Nanobody substitutions against a Mesorhizobium DUF982 protein

The target is a DUF982 domain-containing protein from Mesorhizobium, possibly one domain of it. The binder, a nanobody, is modelled against a mostly helical site.

Target sequence: MDKLQFTVPVRIKADPTAHVSEIYDVDDALTFLQNWETGRLGPVYQTAMSSCFAAKVNEVTAEQARNDFLNFAQVAGILAKDDAPSTVPEGENGLKPVPK

Starting nanobody: QVQLQESGGGLVQPGGSLRLSCAASGSISILDIVGWYRQAPGKQRELVAAIFKGGIALYADSVKGRFTISRDNAKNTVYLQMNSLKPEDTAVYYCTAITLRLSAVYWGQGTQVTVSS

A model of the two together, with the target as the first chain:
Amino acid sequence: MDKLQFTVPVRIKADPTAHVSEIYDVDDALTFLQNWETGRLGPVYQTAMSSCFAAKVNEVTAEQARNDFLNFAQVAGILAKDDAPSTVPEGENGLKPVPK
Amino acid sequence: QVQLQESGGGLVQPGGSLRLSCAASGSISILDIVGWYRQAPGKQRELVAAIFKGGIALYADSVKGRFTISRDNAKNTVYLQMNSLKPEDTAVYYCTAITLRLSAVYWGQGTQVTVSS
Repeated sequence: MDKLQFTVPVRIKADPTAHVSEIYDVDDALTFLQNWETGRLGPVYQTAMSSCFAAKVNEVTAEQARNDFLNFAQVAGILAKDDAPSTVPEGENGLKPVPK
Repeated sequence: QVQLQESGGGLVQPGGSLRLSCAASGSISILDIVGWYRQAPGKQRELVAAIFKGGIALYADSVKGRFTISRDNAKNTVYLQMNSLKPEDTAVYYCTAITLRLSAVYWGQGTQVTVSS
């Protein structure tokens, strides 16, 4: 039972030329956030920092920390887009035959 | 090994001030994240404030505007300035720290803060 491991890694691509990085647990998330220097003013960054810190000291769940980190990655524009979980049902993820 | 030593707790009247210190010693000279938690009798432990190596500070809503956390990286010491103290601030205050490089969490022994007339 790994209290600090994420159920699904968060995949990060910090710029178009960077390698994809996988964030597997709260420690990885805190390391990333600690080294993140741009965009620190946003409340989403601060929520991710607070949530990951709280998870590390056993005050919230790793799931809550993952959710807040994921939201930070989306807002910061560094979530790897082509690595969405494969559990997305057909028809929900843009394969609809609907014209513009 | 890192050891955390709190100091500065005590008895103070409502509206008063205290300054807590959390000094780290041992083989690690830089702490990545340092925070203060508090626990009053019969209550769950709660976050008070945390400060990160880059200087970002986080505060519980109940202490915003009254408490200030600061860090002296050269001394591996974190301070919690507590102003406008209220009886509900009465608790044992614990320093906690994280060194990400070692994936380690450290806790101090706690220092009592009592706000009473």

Numbering is sequential along each chain, following no antibody scheme. The target site mixes nonpolar Leu30, Met49, Phe53 and Val57 with polar or charged Asp27, Gln34, Arg40, Lys56 and Glu59. Every structure and interface score behind these outcomes is computed, with no experimental confirmation. Each design makes substitutions in the template, the best nanobody so far.

Q: What does isoleucine 56 to proline do in the CDR2 loop?

A: The design ranks about level, so the template stays. Proline keeps isoleucine's contact with target Arg40 and also reaches Tyr45, to no evident benefit.

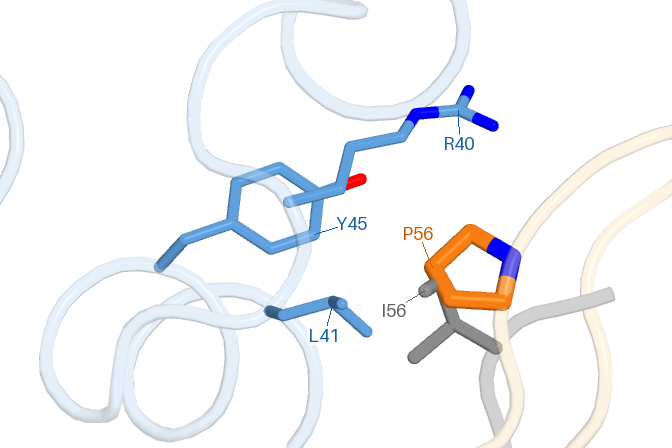
Isoleucine 56 (gray) to proline (orange), with target Arg40, Leu41 and Tyr45 in blue. These views use one predicted model apiece and draw its polar contacts as dashes; the description keeps to bonds found in a majority of the models.

Q: What about phenylalanine 52 to glutamine and leucine 58 to tyrosine in CDR2, with threonine 96 to glutamate in CDR3?

A: This ranks far lower and cannot be placed reliably. In the template, Phe52 and Leu58 lie against target Met49, and Thr96 against target Phe53. Added polarity and charge may suit these nonpolar partners poorly, but no substitution is isolated.

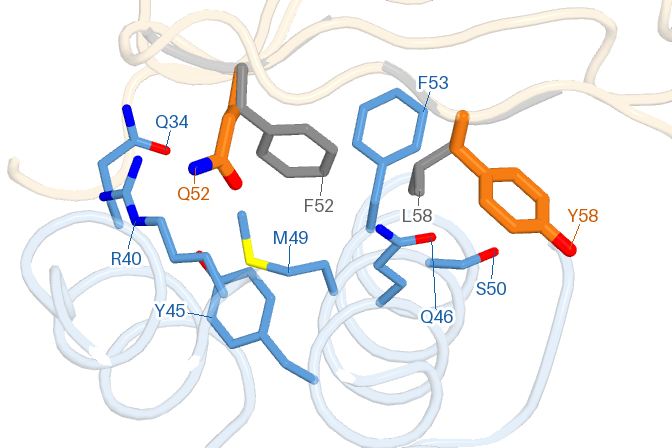
Leucine 58 to tyrosine and phenylalanine 52 to glutamine, overlaid on the earlier pose near target Gln34, Gln46 and Met49.

Q: How do threonine 96 to histidine, leucine 100 to lysine and valine 105 to phenylalanine fare in CDR3?

A: They are far inferior by the score, and the pose is uncertain. The original residues meet target Phe53, Leu30 and Val57 respectively, among others, so extra bulk or charge may disrupt nonpolar packing.

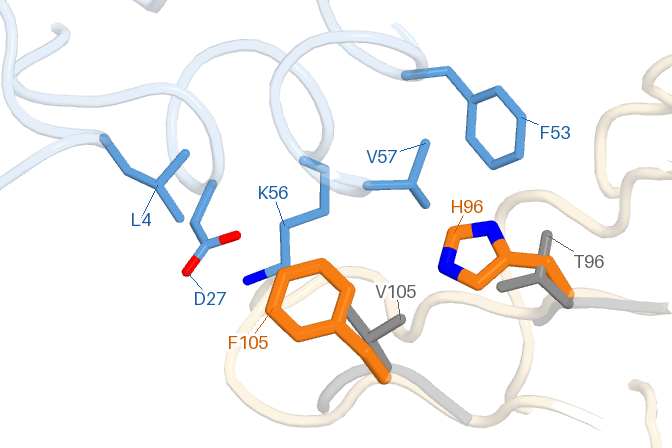
Valine 105 to phenylalanine and threonine 96 to histidine, overlaid on the earlier pose near target Phe53, Lys56 and Val57.

Q: What follows from isoleucine 56 to valine with serine 103 to asparagine in CDR3?

A: The modelled interface improves, and this becomes the template. The smaller Val56 keeps target Arg40 and adds Met49. Asn103 loses serine's hydrogen bonds to target Asp27 and Lys56, while the backbone of binder Leu102 gains one to that lysine. Binder Tyr37 and Val105 lose some packing. Either substitution could be responsible for the gain.

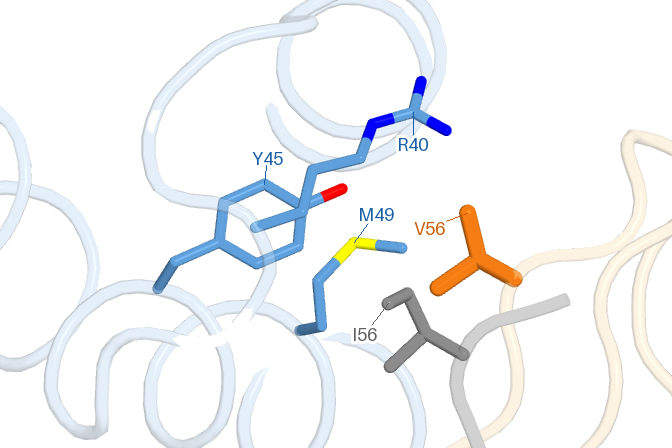
Isoleucine 56 to valine, with target Arg40, Tyr45 and Met49.

Q: What does glycine 54 to asparagine do in CDR2?

A: It is predicted to strengthen binding and is carried forward. Glycine only grazes target Gln34, whereas asparagine rests against it and hydrogen-bonds to its backbone. That bond plausibly outweighs a lost contact between binder Phe52 and target Leu30.

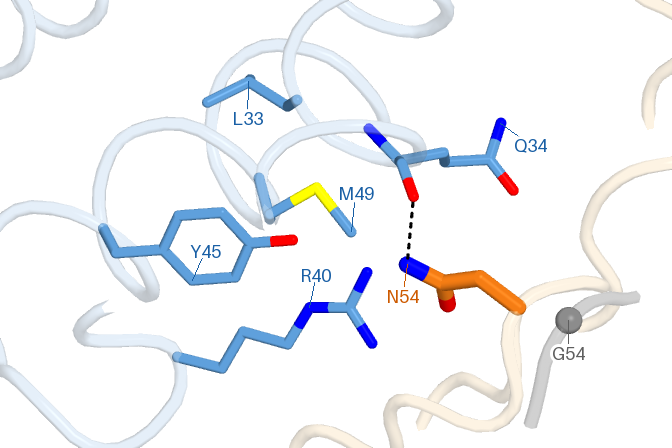
Glycine 54 to asparagine, with target Leu33, Gln34 and Arg40.

Q: What about alanine 57 to isoleucine in CDR2 with arginine 101 to alanine in CDR3?

A: The ranking hardly moves, and neither is kept. Neither original residue steadily contacts the target, and Ile57 only brushes target Gln46. Contacts gained elsewhere bring no clear advantage.

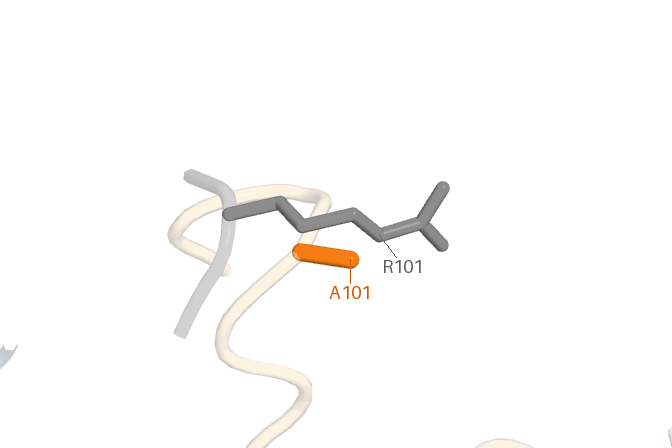
Arginine 101 to alanine, with no target residue near enough to draw.

Q: How does glycine 35 to leucine fare in CDR1?

A: The modelled interface deteriorates sharply. Leucine presses on target Phe53, which glycine scarcely reaches, but binder Tyr37 and Arg45 lose target Glu59, salt bridge included, and binder Val56 loses target Arg40. The added bulk probably wedges the surfaces apart.

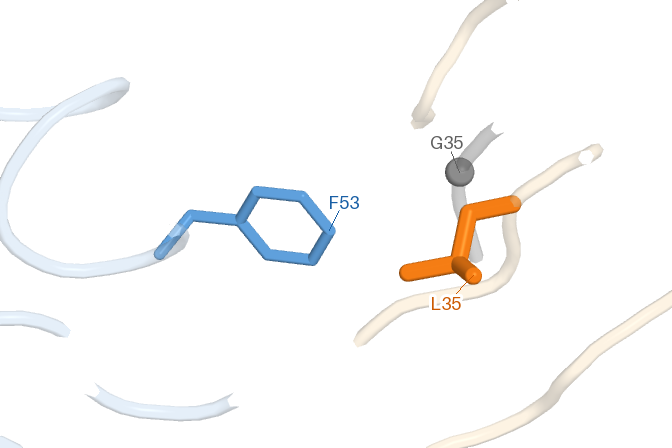
Glycine 35 to leucine, with target Phe53.

Q: What comes of asparagine 54 to leucine with valine 105 to tryptophan?

A: The pair is expected to hurt greatly. Leucine still touches target Gln34, but its side chain cannot hydrogen-bond. Tryptophan extends valine's contact with target Val57 to Lys56 and Asn58. The lost bond, the large ring or both may be responsible.

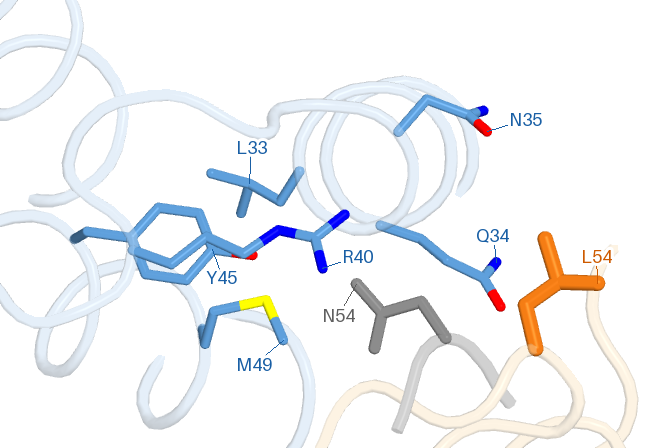
Asparagine 54 to leucine, with target Gln34, Asn35 and Arg40.

Q: What about alanine 57 to isoleucine, joined in CDR3 by isoleucine 98 to valine and threonine 99 to aspartate?

A: The design ranks higher and becomes the template. Val98 retains target Phe53 and Lys56, Asp99 loses threonine's faint contact with that lysine, and Ile57 skims target Gln46. The gain may be indirect: binder Tyr37 regains target Phe53, while binder Asn103 hydrogen-bonds to target Lys56 and binder Val105 leans on it. However, similar Tyr37 and Asn103 contacts bring no gain in the earlier Ile57 design, so the cause remains unclear.

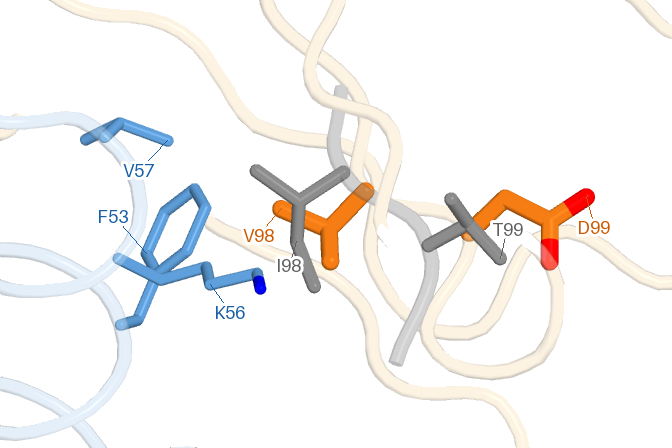
Isoleucine 98 to valine and threonine 99 to aspartate, with target Phe53, Lys56 and Val57.

Q: How do lysine 53 to arginine in CDR2, leucine 58 to isoleucine and asparagine 103 to serine fare?

A: They score about the same, leaving the template unchanged. Arg53 turns lysine's slight contact with target Gln34 into a backbone hydrogen bond, and Ser103 bonds to target Asp27 as well as Lys56. Ile58 keeps leucine's partners. Extra hydrogen bonds do not guarantee a higher rank.

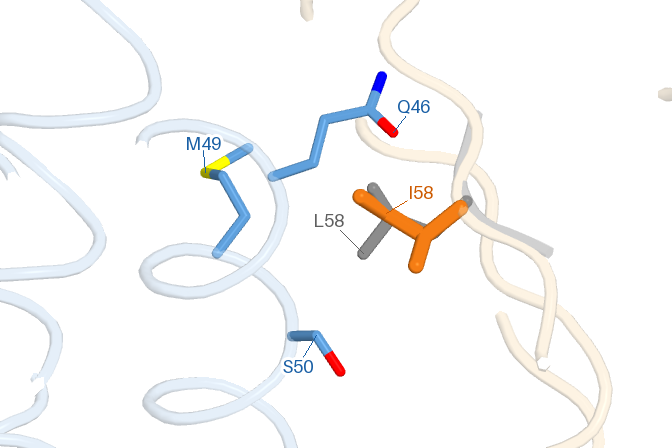
Leucine 58 to isoleucine, with target Gln46, Met49 and Ser50.

Q: What does leucine 100 to isoleucine do?

A: It is essentially neutral and is not kept. Both isomers lie against target Asp27 and Leu30, suggesting that either branching pattern fits.

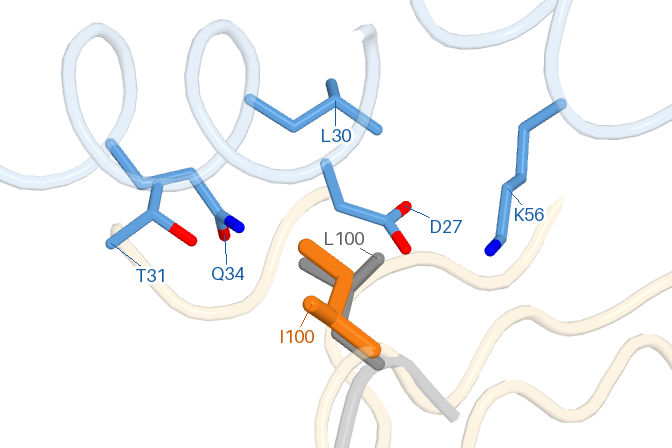
Leucine 100 to isoleucine, with target Asp27, Leu30 and Thr31.

Q: What follows from glycine 35 to alanine with leucine 58 to methionine?

A: Binding is predicted to weaken. Methionine keeps leucine's partners. Alanine gains fuller contact with target Phe53, as does binder Phe52, but binder Leu47 and Ala50 lose that ring, and binder Val56 loses target Met49. Even a methyl group at position 35 may crowd the interface, though methionine could contribute.

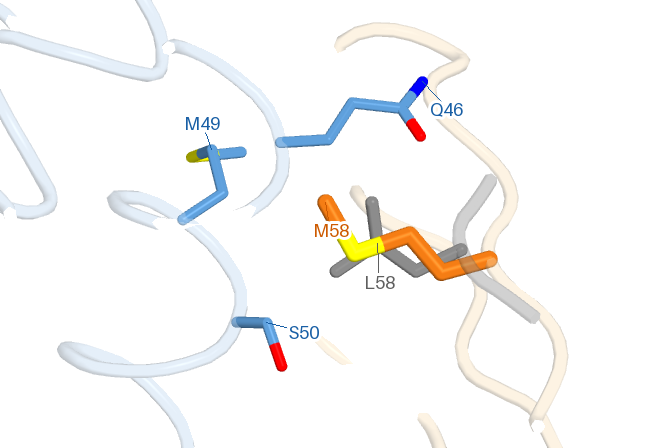
Leucine 58 to methionine, with target Gln46, Met49 and Ser50.

Q: What about phenylalanine 52 to tyrosine with leucine 100 to tyrosine?

A: The design is far inferior by the score, with no dependable pose. A hydroxyl may fit poorly where Phe52 meets target Gln34 and Met49, or a ring may be too large where Leu100 meets target Asp27 and Leu30.

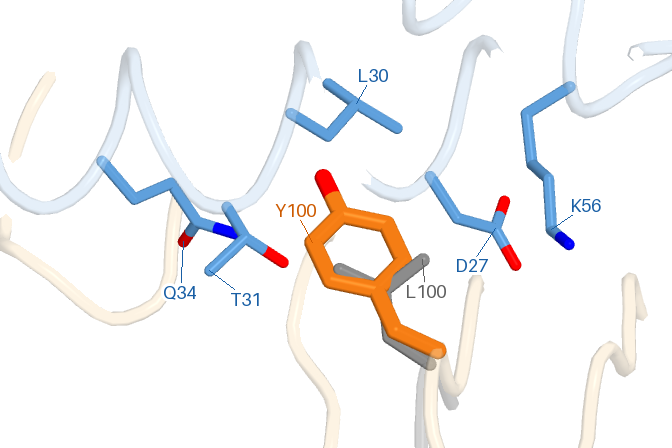
Leucine 100 to tyrosine, overlaid on the earlier pose near target Asp27, Leu30 and Thr31.

Q: What comes of isoleucine 33 to valine in CDR1, valine 98 to isoleucine and asparagine 103 to serine?

A: The rank is about equal, and the template stands. Val33 keeps target Phe53 but loses Leu30, Ile98 adds target Val57, and Ser103 adds a hydrogen bond to target Asp27. These changes may offset one another.

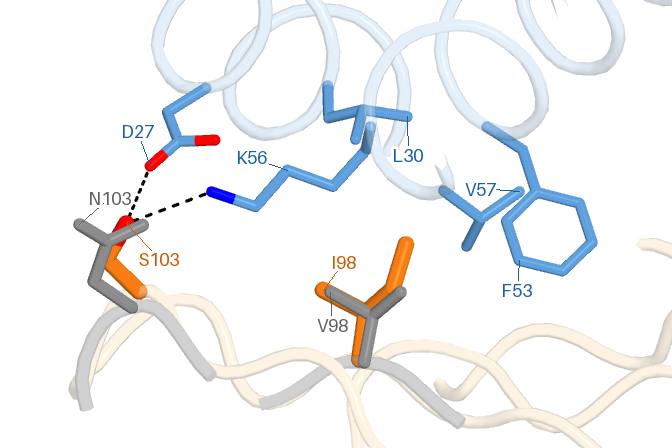
Valine 98 to isoleucine and asparagine 103 to serine, with target Asp27, Phe53, Lys56 and Val57.

Q: How do phenylalanine 52 to tyrosine, threonine 96 to isoleucine and leucine 100 to isoleucine fare?

A: They rank far lower, and the nanobody's placement is uncertain. Since Ile100 is tolerated alone, suspicion falls on Tyr52's hydroxyl near target Met49 or Ile96's bulk beside target Phe53.

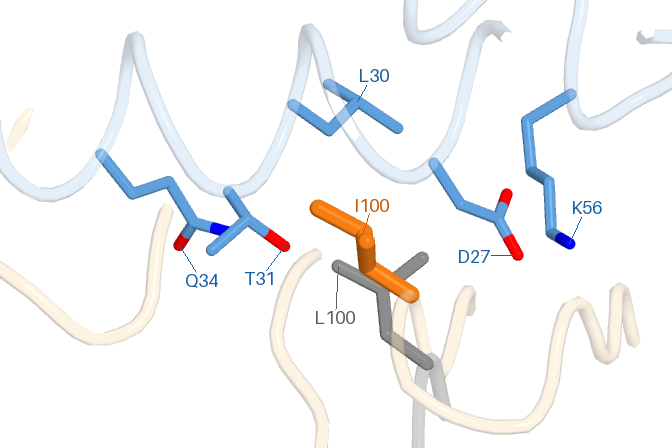
Leucine 100 to isoleucine, overlaid on the earlier pose near target Asp27, Leu30 and Thr31.

Q: What does asparagine 54 to tyrosine do?

A: It is expected to hurt. In this template, asparagine rests on target Gln34 and Arg40 and bonds to the former's backbone. Tyrosine keeps only a glancing contact with Gln34, suggesting that a short amide suits this spot better than a large ring.

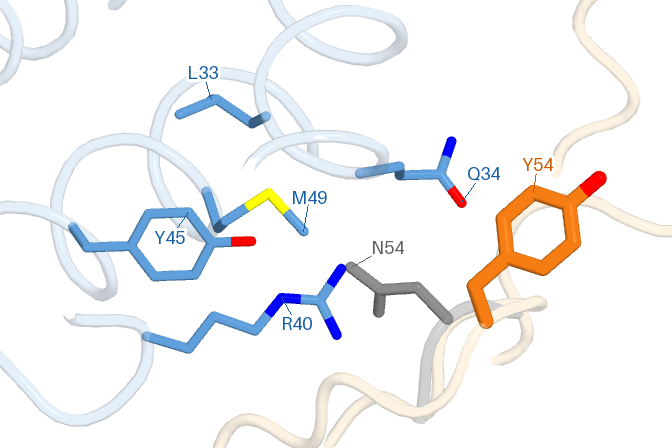
Asparagine 54 to tyrosine, with target Gln34, Arg40 and Tyr45.

The best design overall carries glycine 54 to asparagine, isoleucine 56 to valine, alanine 57 to isoleucine, isoleucine 98 to valine, threonine 99 to aspartate and serine 103 to asparagine. It ranks far higher than the start, with a confidently predicted interface.

Its sequence: QVQLQESGGGLVQPGGSLRLSCAASGSISILDIVGWYRQAPGKQRELVAAIFKNGVILYADSVKGRFTISRDNAKNTVYLQMNSLKPEDTAVYYCTAVDLRLNAVYWGQGTQVTVSS

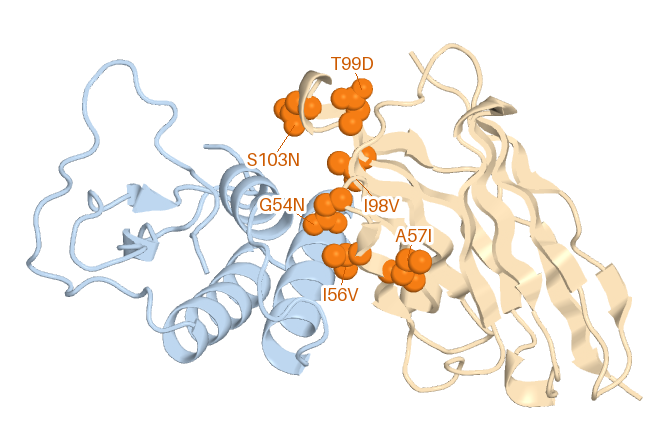
The whole final complex, with the target pale blue, the binder pale orange and side chains that differ from the start as orange spheres.

For this target, the predictions favor a largely nonpolar cradle around its Phe53, built from binder Ile33, Tyr37, Leu47, Ala50, Thr96 and Val98, with Gly35 apparently leaving room for the ring. Nonpolar binder Phe52, Val56 and Leu58 cover target Met49, binder Val105 and Trp107 cover target Val57, and leucine or isoleucine at binder position 100 meets target Leu30.

Among polar contacts, they favor binder Asn54 bonding to the backbone of target Gln34, the only gain traced to a single substitution. The best design also keeps the salt bridge from framework Arg45 to target Glu59, and either serine or asparagine at binder position 103 can reach target Lys56. The predictions argue against enlarging binder Gly35 or placing a bulky residue at position 54. Every design that replaces binder Phe52, Thr96 or Val105 ranks far lower, so these are safest retained, although each is changed only alongside other substitutions.